Student: The target is thioredoxin from Bacillaceae: MIEFSTLDEIEQVIHSQPLVLVYISRENCSVCHALLPQVECILEDFKEVTGIFLSADKLPEAASRFEVLTAPAVLLYADGKEKWRGARFIQQMELRHQLTQWTNALK

The starting antibody Fv, numbered sequentially along each chain, is: VH: EVQLQQSGAELVRAGSSVKMSCKASGYIFELSFMNWVKQRPGQGLEWIGYIFLGDGKTKYNEKFKGKTTLTVDKSSSTAYMQLRSLTSEDSAVYFCARYDLGDPDSLKFYWGQGTTLTVSS VL: DISMTQGTSSLSARLGDRVTISCRASQDINGNLNWYQQKPDGTVSLLIYYASNLQSGVPSRFSGSGSGTDYSLTISTLEQEDIATYFCQQYFTTRLTFGGGTKLEIK

Backbone model:
Amino acid sequence: MIEFSTLDEIEQVIHSQPLVLVYISRENCSVCHALLPQVECILEDFKEVTGIFLSADKLPEAASRFEVLTAPAVLLYADGKEKWRGARFIQQMELRHQLTQWTNALK
Amino acid sequence: EVQLQQSGAELVRAGSSVKMSCKASGYIFELSFMNWVKQRPGQGLEWIGYIFLGDGKTKYNEKFKGKTTLTVDKSSSTAYMQLRSLTSEDSAVYFCARYDLGDPDSLKFYWGQGTTLTVSS
Amino acid sequence: DISMTQGTSSLSARLGDRVTISCRASQDINGNLNWYQQKPDGTVSLLIYYASNLQSGVPSRFSGSGSGTDYSLTISTLEQEDIATYFCQQYFTTRLTFGGGTKLEIK
Repeated sequence: MIEFSTLDEIEQVIHSQPLVLVYISRENCSVCHALLPQVECILEDFKEVTGIFLSADKLPEAASRFEVLTAPAVLLYADGKEKWRGARFIQQMELRHQLTQWTNALK
Repeated sequence: EVQLQQSGAELVRAGSSVKMSCKASGYIFELSFMNWVKQRPGQGLEWIGYIFLGDGKTKYNEKFKGKTTLTVDKSSSTAYMQLRSLTSEDSAVYFCARYDLGDPDSLKFYWGQGTTLTVSS
Repeated sequence: DISMTQGTSSLSARLGDRVTISCRASQDINGNLNWYQQKPDGTVSLLIYYASNLQSGVPSRFSGSGSGTDYSLTISTLEQEDIATYFCQQYFTTRLTFGGGTKLEIK
């Protein structure tokens, strides 16, 4: 996953790429650190999906922009529009289902 | 432990404005949504809006847009709500309620004690 | 907006009774539901978050359950101090909404 330093860069990717996954993390968050490698492993099977990583500690305005109340959060964008979000305890099977559904929709 | 201390009861005339405060006892946490909630006597809770403490960005319930202004002073760890053009319908208890963005293993959510507003004609 | 409906505005029960309070959301909120207790003095306290997680310091006689649109708060053994009004509240979106409340009285 790619980490950007500004919201403007993230917005540009969301609106320019057909499928974007946004991973929103915190530095003091054990669940966030445990989930991250699982999401990265899943994304290896979905190369059509652009992965973005951000830390709300480094980019606090992302919490407001994406309206995130808990971390970690995983947001899926298709054609610049949010289509799905997982928050709190994100199931790998549900994430794979969503990624499969949306990558198939682009075919 | 974070505590939210709200300003004292207010008695004001219809047509005027009021500004009430909500002070955090600890430091201001930038990853926080400070919400405001209205409760009329004998009625339920109604969300007014929030201010995100990290960037000062606000979001309002459409019903309260134009009535309400939310601000924060980070140096004093204090959030403010201003209500304008007061009517008897604005007579209520107003709570501040702070959500801190956190680990999903616990919800960090804190309520103030409420500020009673009475609007006289 | 997501409307929250509590099926009963007032409930009377005896000390020691098992009490269940229901809450229904107008759409699936994926477990993003809190339960609050408001004491007669006006004090509001969080009891349950994410539908079923007991807040620290809350007695174990309180429990929450449900998923999708249908949620419940249960008090296994009613005690005198449980005289209060109970609200559900969704946080699936940052536009928070509350149930109308259920006033619990001891007969």

Tutor: Every structure here is a prediction, and every change in binding is a computational model's judgment, not a measurement.

Student: What does heavy-chain Asp100Trp do in CDR-H3?

Tutor: It scores far below the starting design, which remains the template, our best design so far. Asp100 only grazes target Leu69. With tryptophan, no reliable binding pose emerges; perhaps the large ring disturbs the loop's shape.

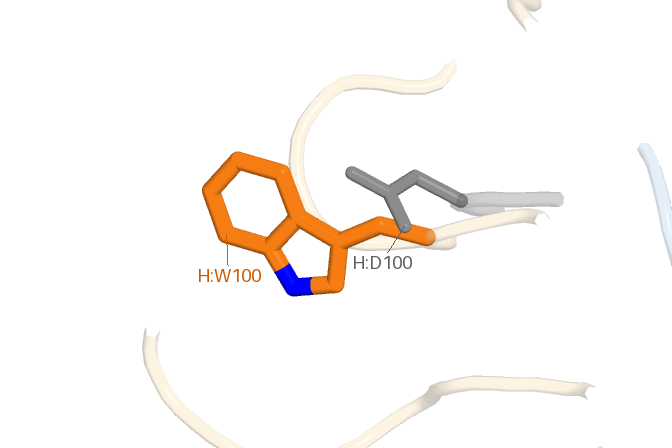
Heavy-chain Asp100Trp, old side chain gray and new orange, with no target residue (blue in other close-ups) near enough to draw. Here and below, any dashes link polar atoms that lie close in one sampled model; the text follows the consensus of the predictions, so the two can differ.

Student: How about heavy-chain Phe52Trp, Asp55Arg and Pro104Tyr with light-chain Thr94Tyr?

Tutor: That set underperforms badly in silico. In the template, heavy-chain Phe52 rests on the target's helical Pro60, Ala63 and Ser64, with Asp55 brushing Glu61 and Ser64. Heavy-chain Pro104 nestles against target Val31, Pro72, Arg88 and Phe89. Larger side chains may crowd these surfaces, but the variant's placement is too uncertain to tell.

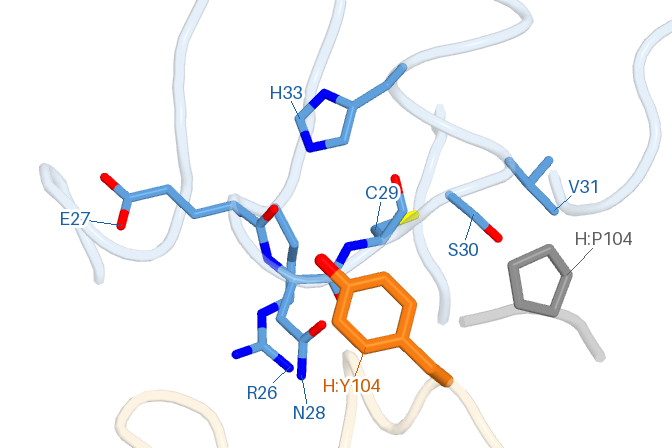
Heavy-chain Pro104Tyr, laid onto the template's pose, near target residues Arg26 through Val31 and His33.

Student: And heavy-chain Phe52Ser, Lys57Tyr and Gly102Ile with light-chain Thr94Tyr?

Tutor: This also scores far below the template, without a trustworthy pose. It removes the heavy-chain Phe52 ring and the light-chain threonine that hydrogen-bonds to target Glu67. Isoleucine might also strain heavy-chain position 102, whose backbone bonds to target Ala71. No single replacement can be blamed.

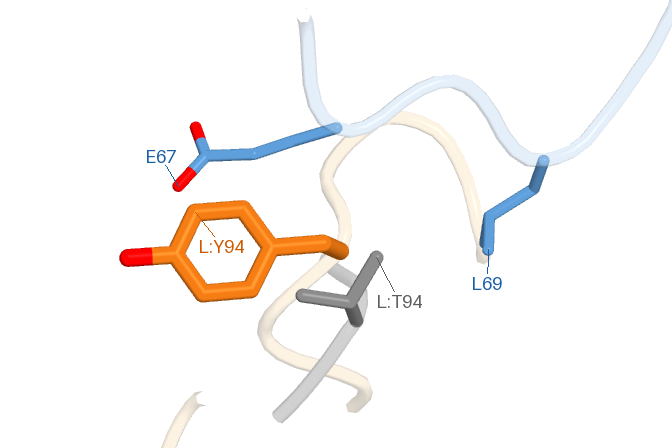
Light-chain Thr94Tyr beside target Glu67 and Leu69.

Student: What happens with light-chain Asn30Gln in CDR-L1?

Tutor: The modelled interface improves, making this the template. Asparagine has no steady target contact, whereas glutamine hydrogen-bonds to the backbone of Arg85 and Ala87 in a target strand. One extra methylene probably brings the amide within reach.

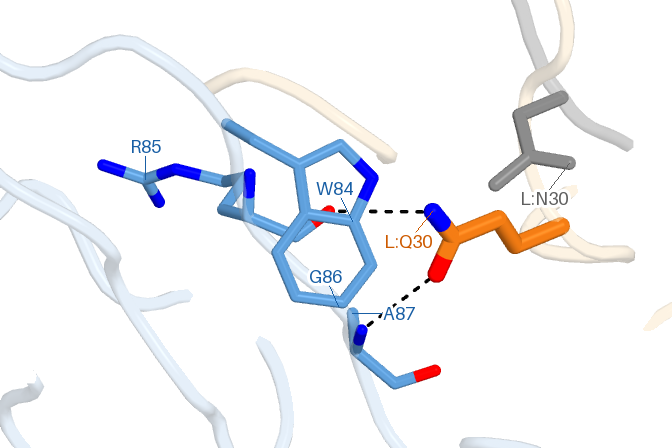
Light-chain Asn30Gln with target Trp84, Arg85, Gly86 and Ala87.

Student: What about heavy-chain Phe29Tyr, Phe33Leu and Tyr99Arg with light-chain Tyr50Ser?

Tutor: The modelled interface deteriorates sharply. Heavy-chain Tyr29 gains a hydrogen bond to target Arg26, but Leu33 loses target Val68, and Arg99 gives up packing and a hydrogen bond with target Leu69. Light-chain Ser50 trades packing against target Arg88 and Phe89 for a backbone hydrogen bond to Arg88. Losing so much aromatic surface plausibly outweighs the new bonds.

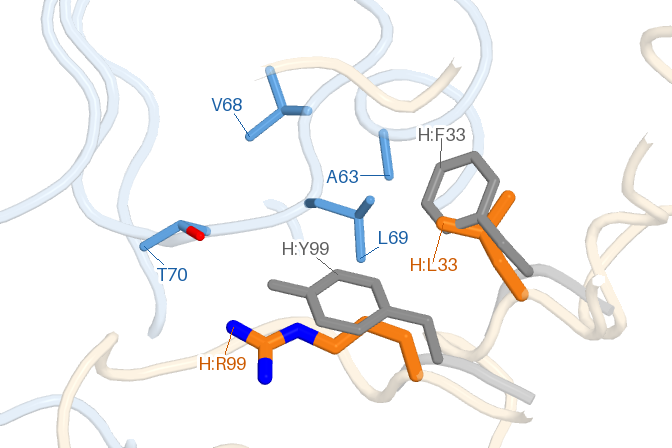
Heavy-chain Phe33Leu and Tyr99Arg with target Ala63, Val68, Leu69 and Thr70.

Student: How does heavy-chain Ser106Asp in CDR-H3 fare?

Tutor: It scores about level with the template and is not kept. Neither side chain engages the target steadily in this setting.

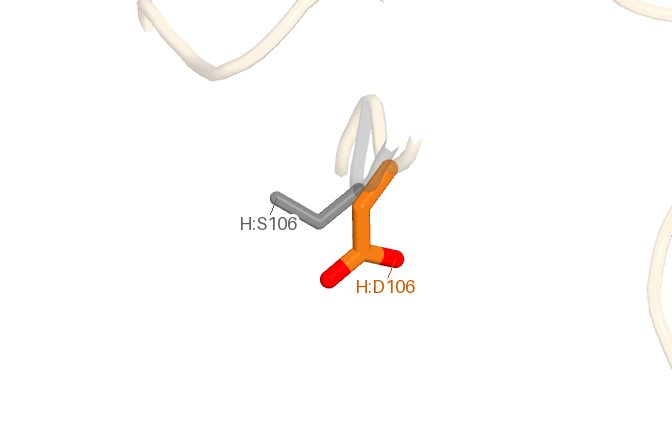
Heavy-chain Ser106Asp, with no target residue close enough to show.

Student: And light-chain Tyr91Arg in CDR-L3?

Tutor: In silico it roughly ties, so tyrosine stays. Packing against target Thr70 gives way to packing against Leu69 and a hydrogen bond to its backbone, while light-chain Tyr50 gains a bond to Thr70. The exchange appears even.

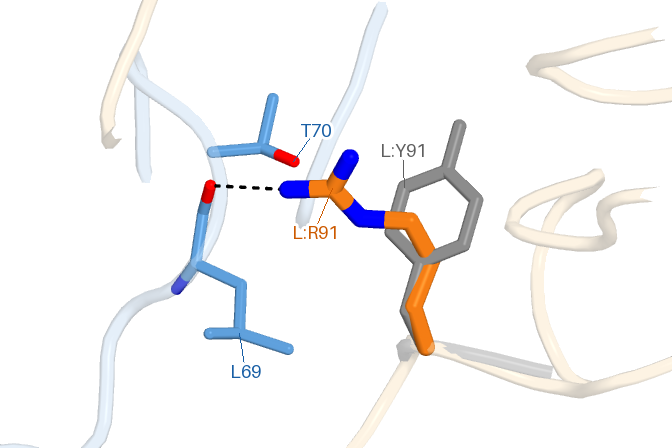
Light-chain Tyr91Arg beside target Leu69 and Thr70.

Student: What comes of heavy-chain Tyr50Leu in CDR-H2?

Tutor: It underperforms the template in silico. Tyrosine skims target Ser64 and Glu67, while leucine makes no lasting contact. Such faint contacts hardly explain the loss; the ring may also support neighboring binder residues.

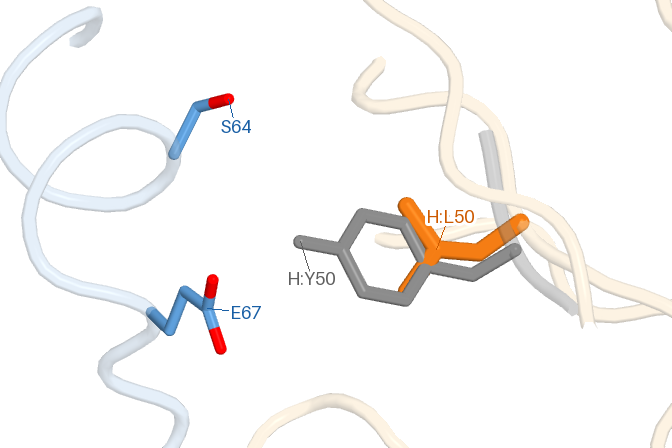
Heavy-chain Tyr50Leu near target Ser64 and Glu67.

Student: Suppose a step combines heavy-chain Leu31Trp and Phe33Trp with light-chain Thr93Val and Thr94Tyr?

Tutor: It scores far below the template and cannot be placed with confidence. In the template's CDR-H1, Leu31 fits against target Arg26, Ala56 and Pro60, and Phe33 against Val68 and Leu69. Tryptophans may be too bulky there. Light-chain Thr94Tyr again accompanies an uncertain pose, but is not isolated.

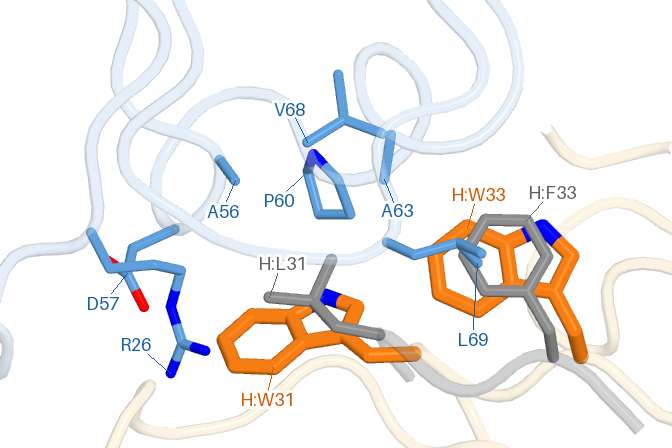
Heavy-chain Leu31Trp and Phe33Trp among target residues including Arg26, Ala56, Pro60, Val68 and Leu69.

Student: What does heavy-chain Leu101Lys do?

Tutor: The modelled interface deteriorates. Leucine lies against target Arg26, Val68, Leu69 and Thr70. Lysine keeps the backbone hydrogen bond to Arg26 and adds a bond to Leu69's backbone, but loses that packing and puts a positive charge near Arg26. Both effects probably hurt.

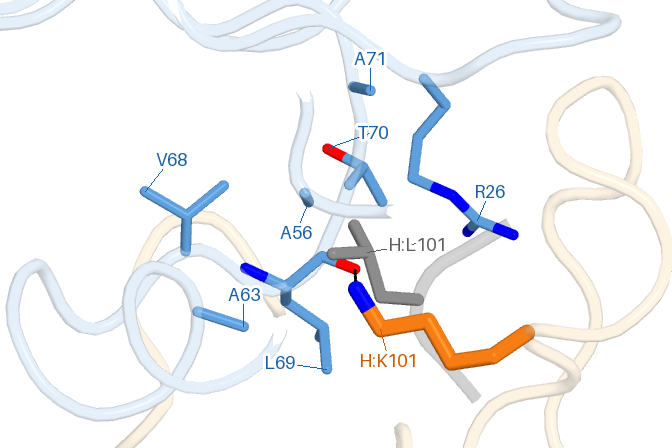
Heavy-chain Leu101Lys with target Arg26, Ala56, Ala63 and Val68 through Ala71.

Student: And next door, heavy-chain Gly102Met?

Tutor: It scores much like the template, which stands. Glycine now only brushes target Arg26 and Ala71; methionine makes a backbone-to-backbone hydrogen bond with Ala71. Losses elsewhere, including heavy-chain Lys59's packing against target Glu67, may offset that.

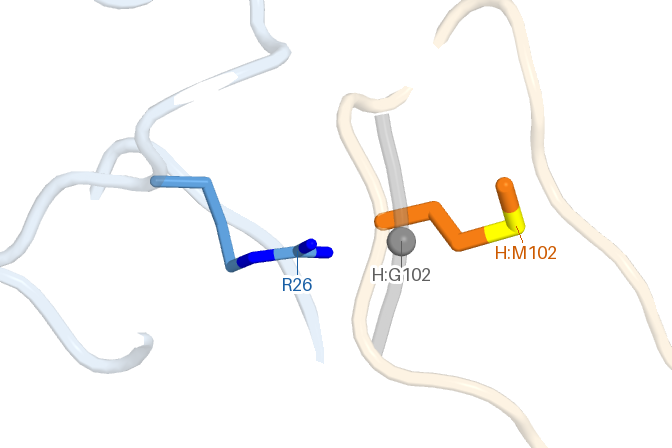
Heavy-chain Gly102Met near target Arg26.

Student: How about heavy-chain Asp105Lys?

Tutor: The modelled interface holds about steady, and aspartate stays. Its salt bridge to target Arg88 disappears, and lysine finds no stable partner. That bridge seems dispensable here, though the contacts do not show why.

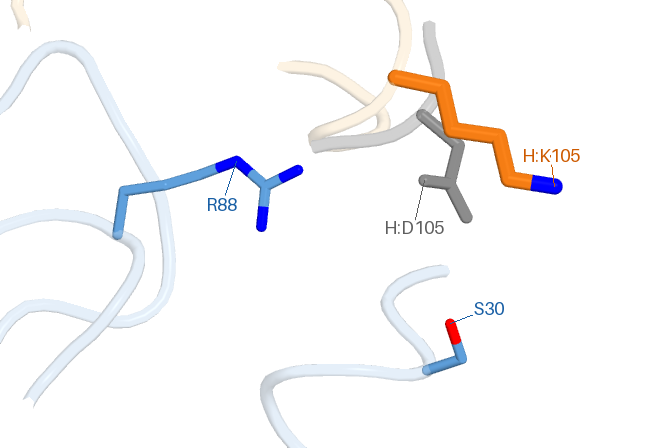
Heavy-chain Asp105Lys with target Ser30 and Arg88.

Student: What follows from light-chain Asn32Leu in CDR-L1?

Tutor: It outperforms the template in silico and takes its place. Asparagine barely reaches target Thr70 and Ala87, whereas leucine settles against Thr70. A nonpolar side chain may suit threonine's methyl group, enough to outweigh lost CDR-H3 contacts with target Ser30 and Val31.

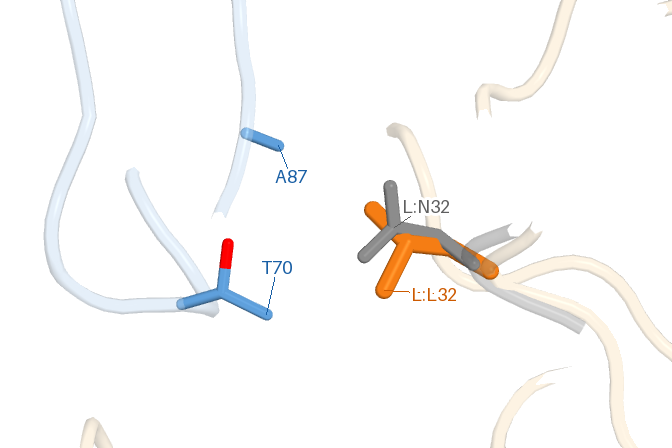
Light-chain Asn32Leu beside target Thr70 and Ala87.

Student: What about Gly56Asp, Tyr99Asn, Gly102Ser and Ser106Asp, all heavy-chain replacements?

Tutor: Together they score above the template, and all are carried forward. Where Ser106 has no steady partner, Asp106 presses against target Thr70, hydrogen-bonds to Ala71's backbone and forms a salt bridge with Arg88. Heavy-chain Asp56 stays out of steady contact, Asn99 retains only a light touch on target Leu69, and Ser102 grazes target Arg26. Light-chain Leu32 loses its Thr70 packing. Since Ser106Asp alone makes little difference on an earlier template, the other replacements may help position the aspartate, but the credit belongs to the set.

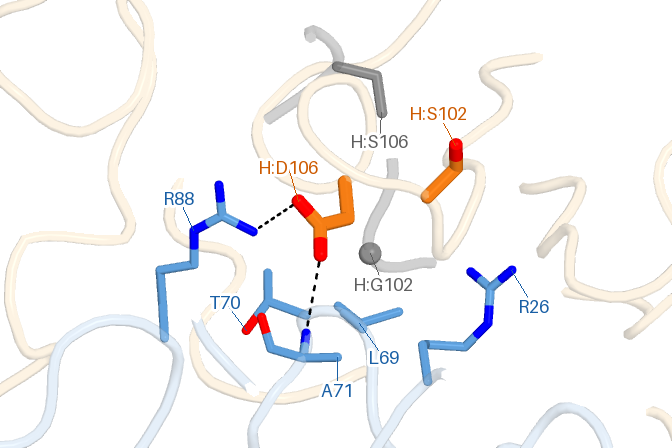
Heavy-chain Ser106Asp and Gly102Ser, the old binder laid onto the new pose, with target Arg26, Leu69, Thr70, Ala71 and Arg88.

Student: And heavy-chain Phe29Ser in CDR-H1?

Tutor: In silico it is roughly a draw, so the template is unchanged. Serine loses only a glancing contact with target Arg26, suggesting that this ring contributes little to the interface.

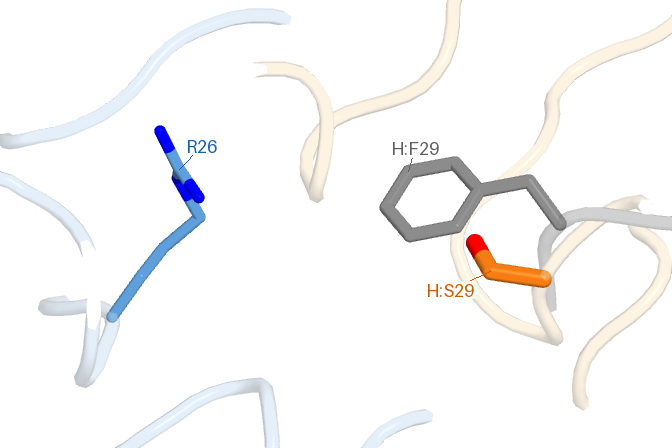
Heavy-chain Phe29Ser near target Arg26.

Student: What does heavy-chain Phe33Leu do alone?

Tutor: It scores far below the template. Phenylalanine spans target Ala63, Val68 and Leu69; leucine reaches only Leu69. Heavy-chain Asp106 also loses its hold on target Thr70 and Ala71. The broad ring seems to anchor this nonpolar patch, which may partly explain the earlier combined step containing Phe33Leu.

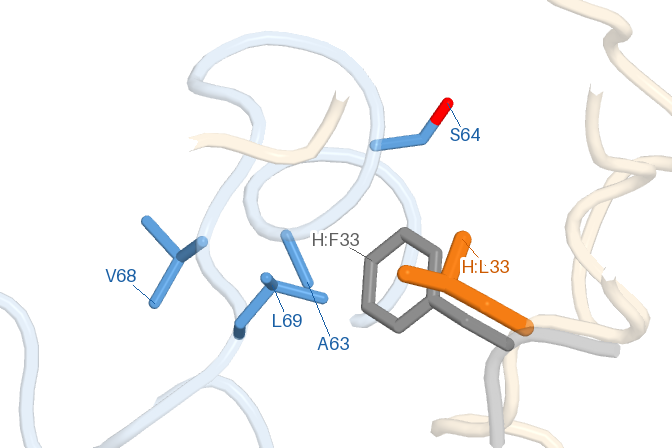
Heavy-chain Phe33Leu with target Ala63, Ser64, Val68 and Leu69.

Student: How do heavy-chain Glu30Trp, Leu101Tyr and Ser102Gln fare with light-chain Thr94Met?

Tutor: They underperform heavily in silico. Heavy-chain Trp30 gains packing against target Pro60, Tyr101 touches more of the target than leucine does, and position 102 still just grazes target Arg26. However, light-chain Met94 loses the hydrogen bond to target Glu67, while heavy-chain Leu31, Phe33 and Phe52 lose target Ala56, Val68 and Pro60, respectively. The new rings may displace established contacts.

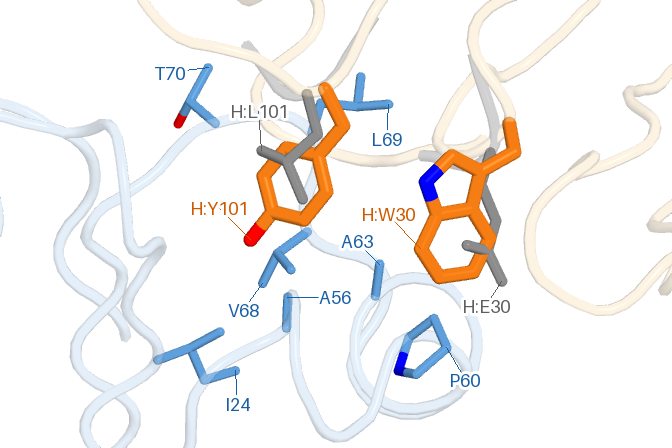
Heavy-chain Leu101Tyr and Glu30Trp among target residues including Ala56, Pro60, Ala63, Val68 and Leu69.

Student: Which design is best overall?

Tutor: The one carrying light-chain Asn30Gln and Asn32Leu with heavy-chain Gly56Asp, Tyr99Asn, Gly102Ser and Ser106Asp. It scores far above the start, with a confidently predicted interface. Its sequence is: VH: EVQLQQSGAELVRAGSSVKMSCKASGYIFELSFMNWVKQRPGQGLEWIGYIFLGDDKTKYNEKFKGKTTLTVDKSSSTAYMQLRSLTSEDSAVYFCARNDLSDPDDLKFYWGQGTTLTVSS VL: DISMTQGTSSLSARLGDRVTISCRASQDIQGLLNWYQQKPDGTVSLLIYYASNLQSGVPSRFSGSGSGTDYSLTISTLEQEDIATYFCQQYFTTRLTFGGGTKLEIK

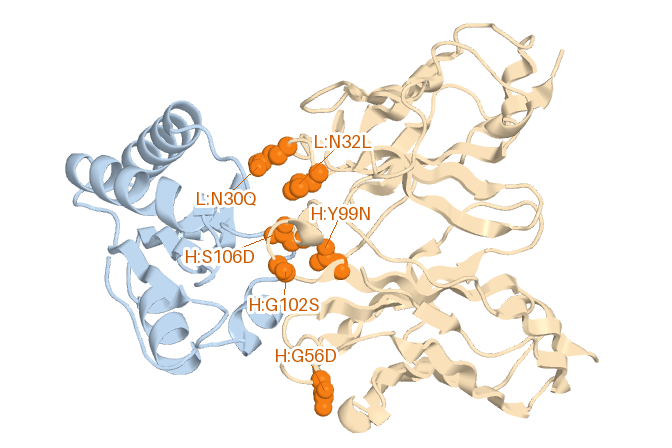
The final complex, target pale blue and binder pale orange, with side chains that differ from the start as orange spheres.

Student: So what does this target want from a binder?

Tutor: The predictions favor a nonpolar heavy-chain core: Phe33 over target Ala63, Val68 and Leu69, Leu101 against target Arg26, Thr70 and Ala71, and Leu31 and Phe52 around target Pro60, although those last two are never varied alone.

Around it, they favor polar groups that reach their partners: light-chain Gln30 to the target's Arg85 and Ala87 backbone and, with its accompanying replacements, heavy-chain Asp106 to target Arg88. Heavy-chain Lys59 and light-chain Thr94 hold target Glu67 in the model. Leucine is favored at light-chain 32, though its contact comes and goes.

They disfavor leucine at heavy-chain 33 or 50, lysine at 101 beside target Arg26, tryptophan at 100, and combinations that add bulk where the surfaces already meet.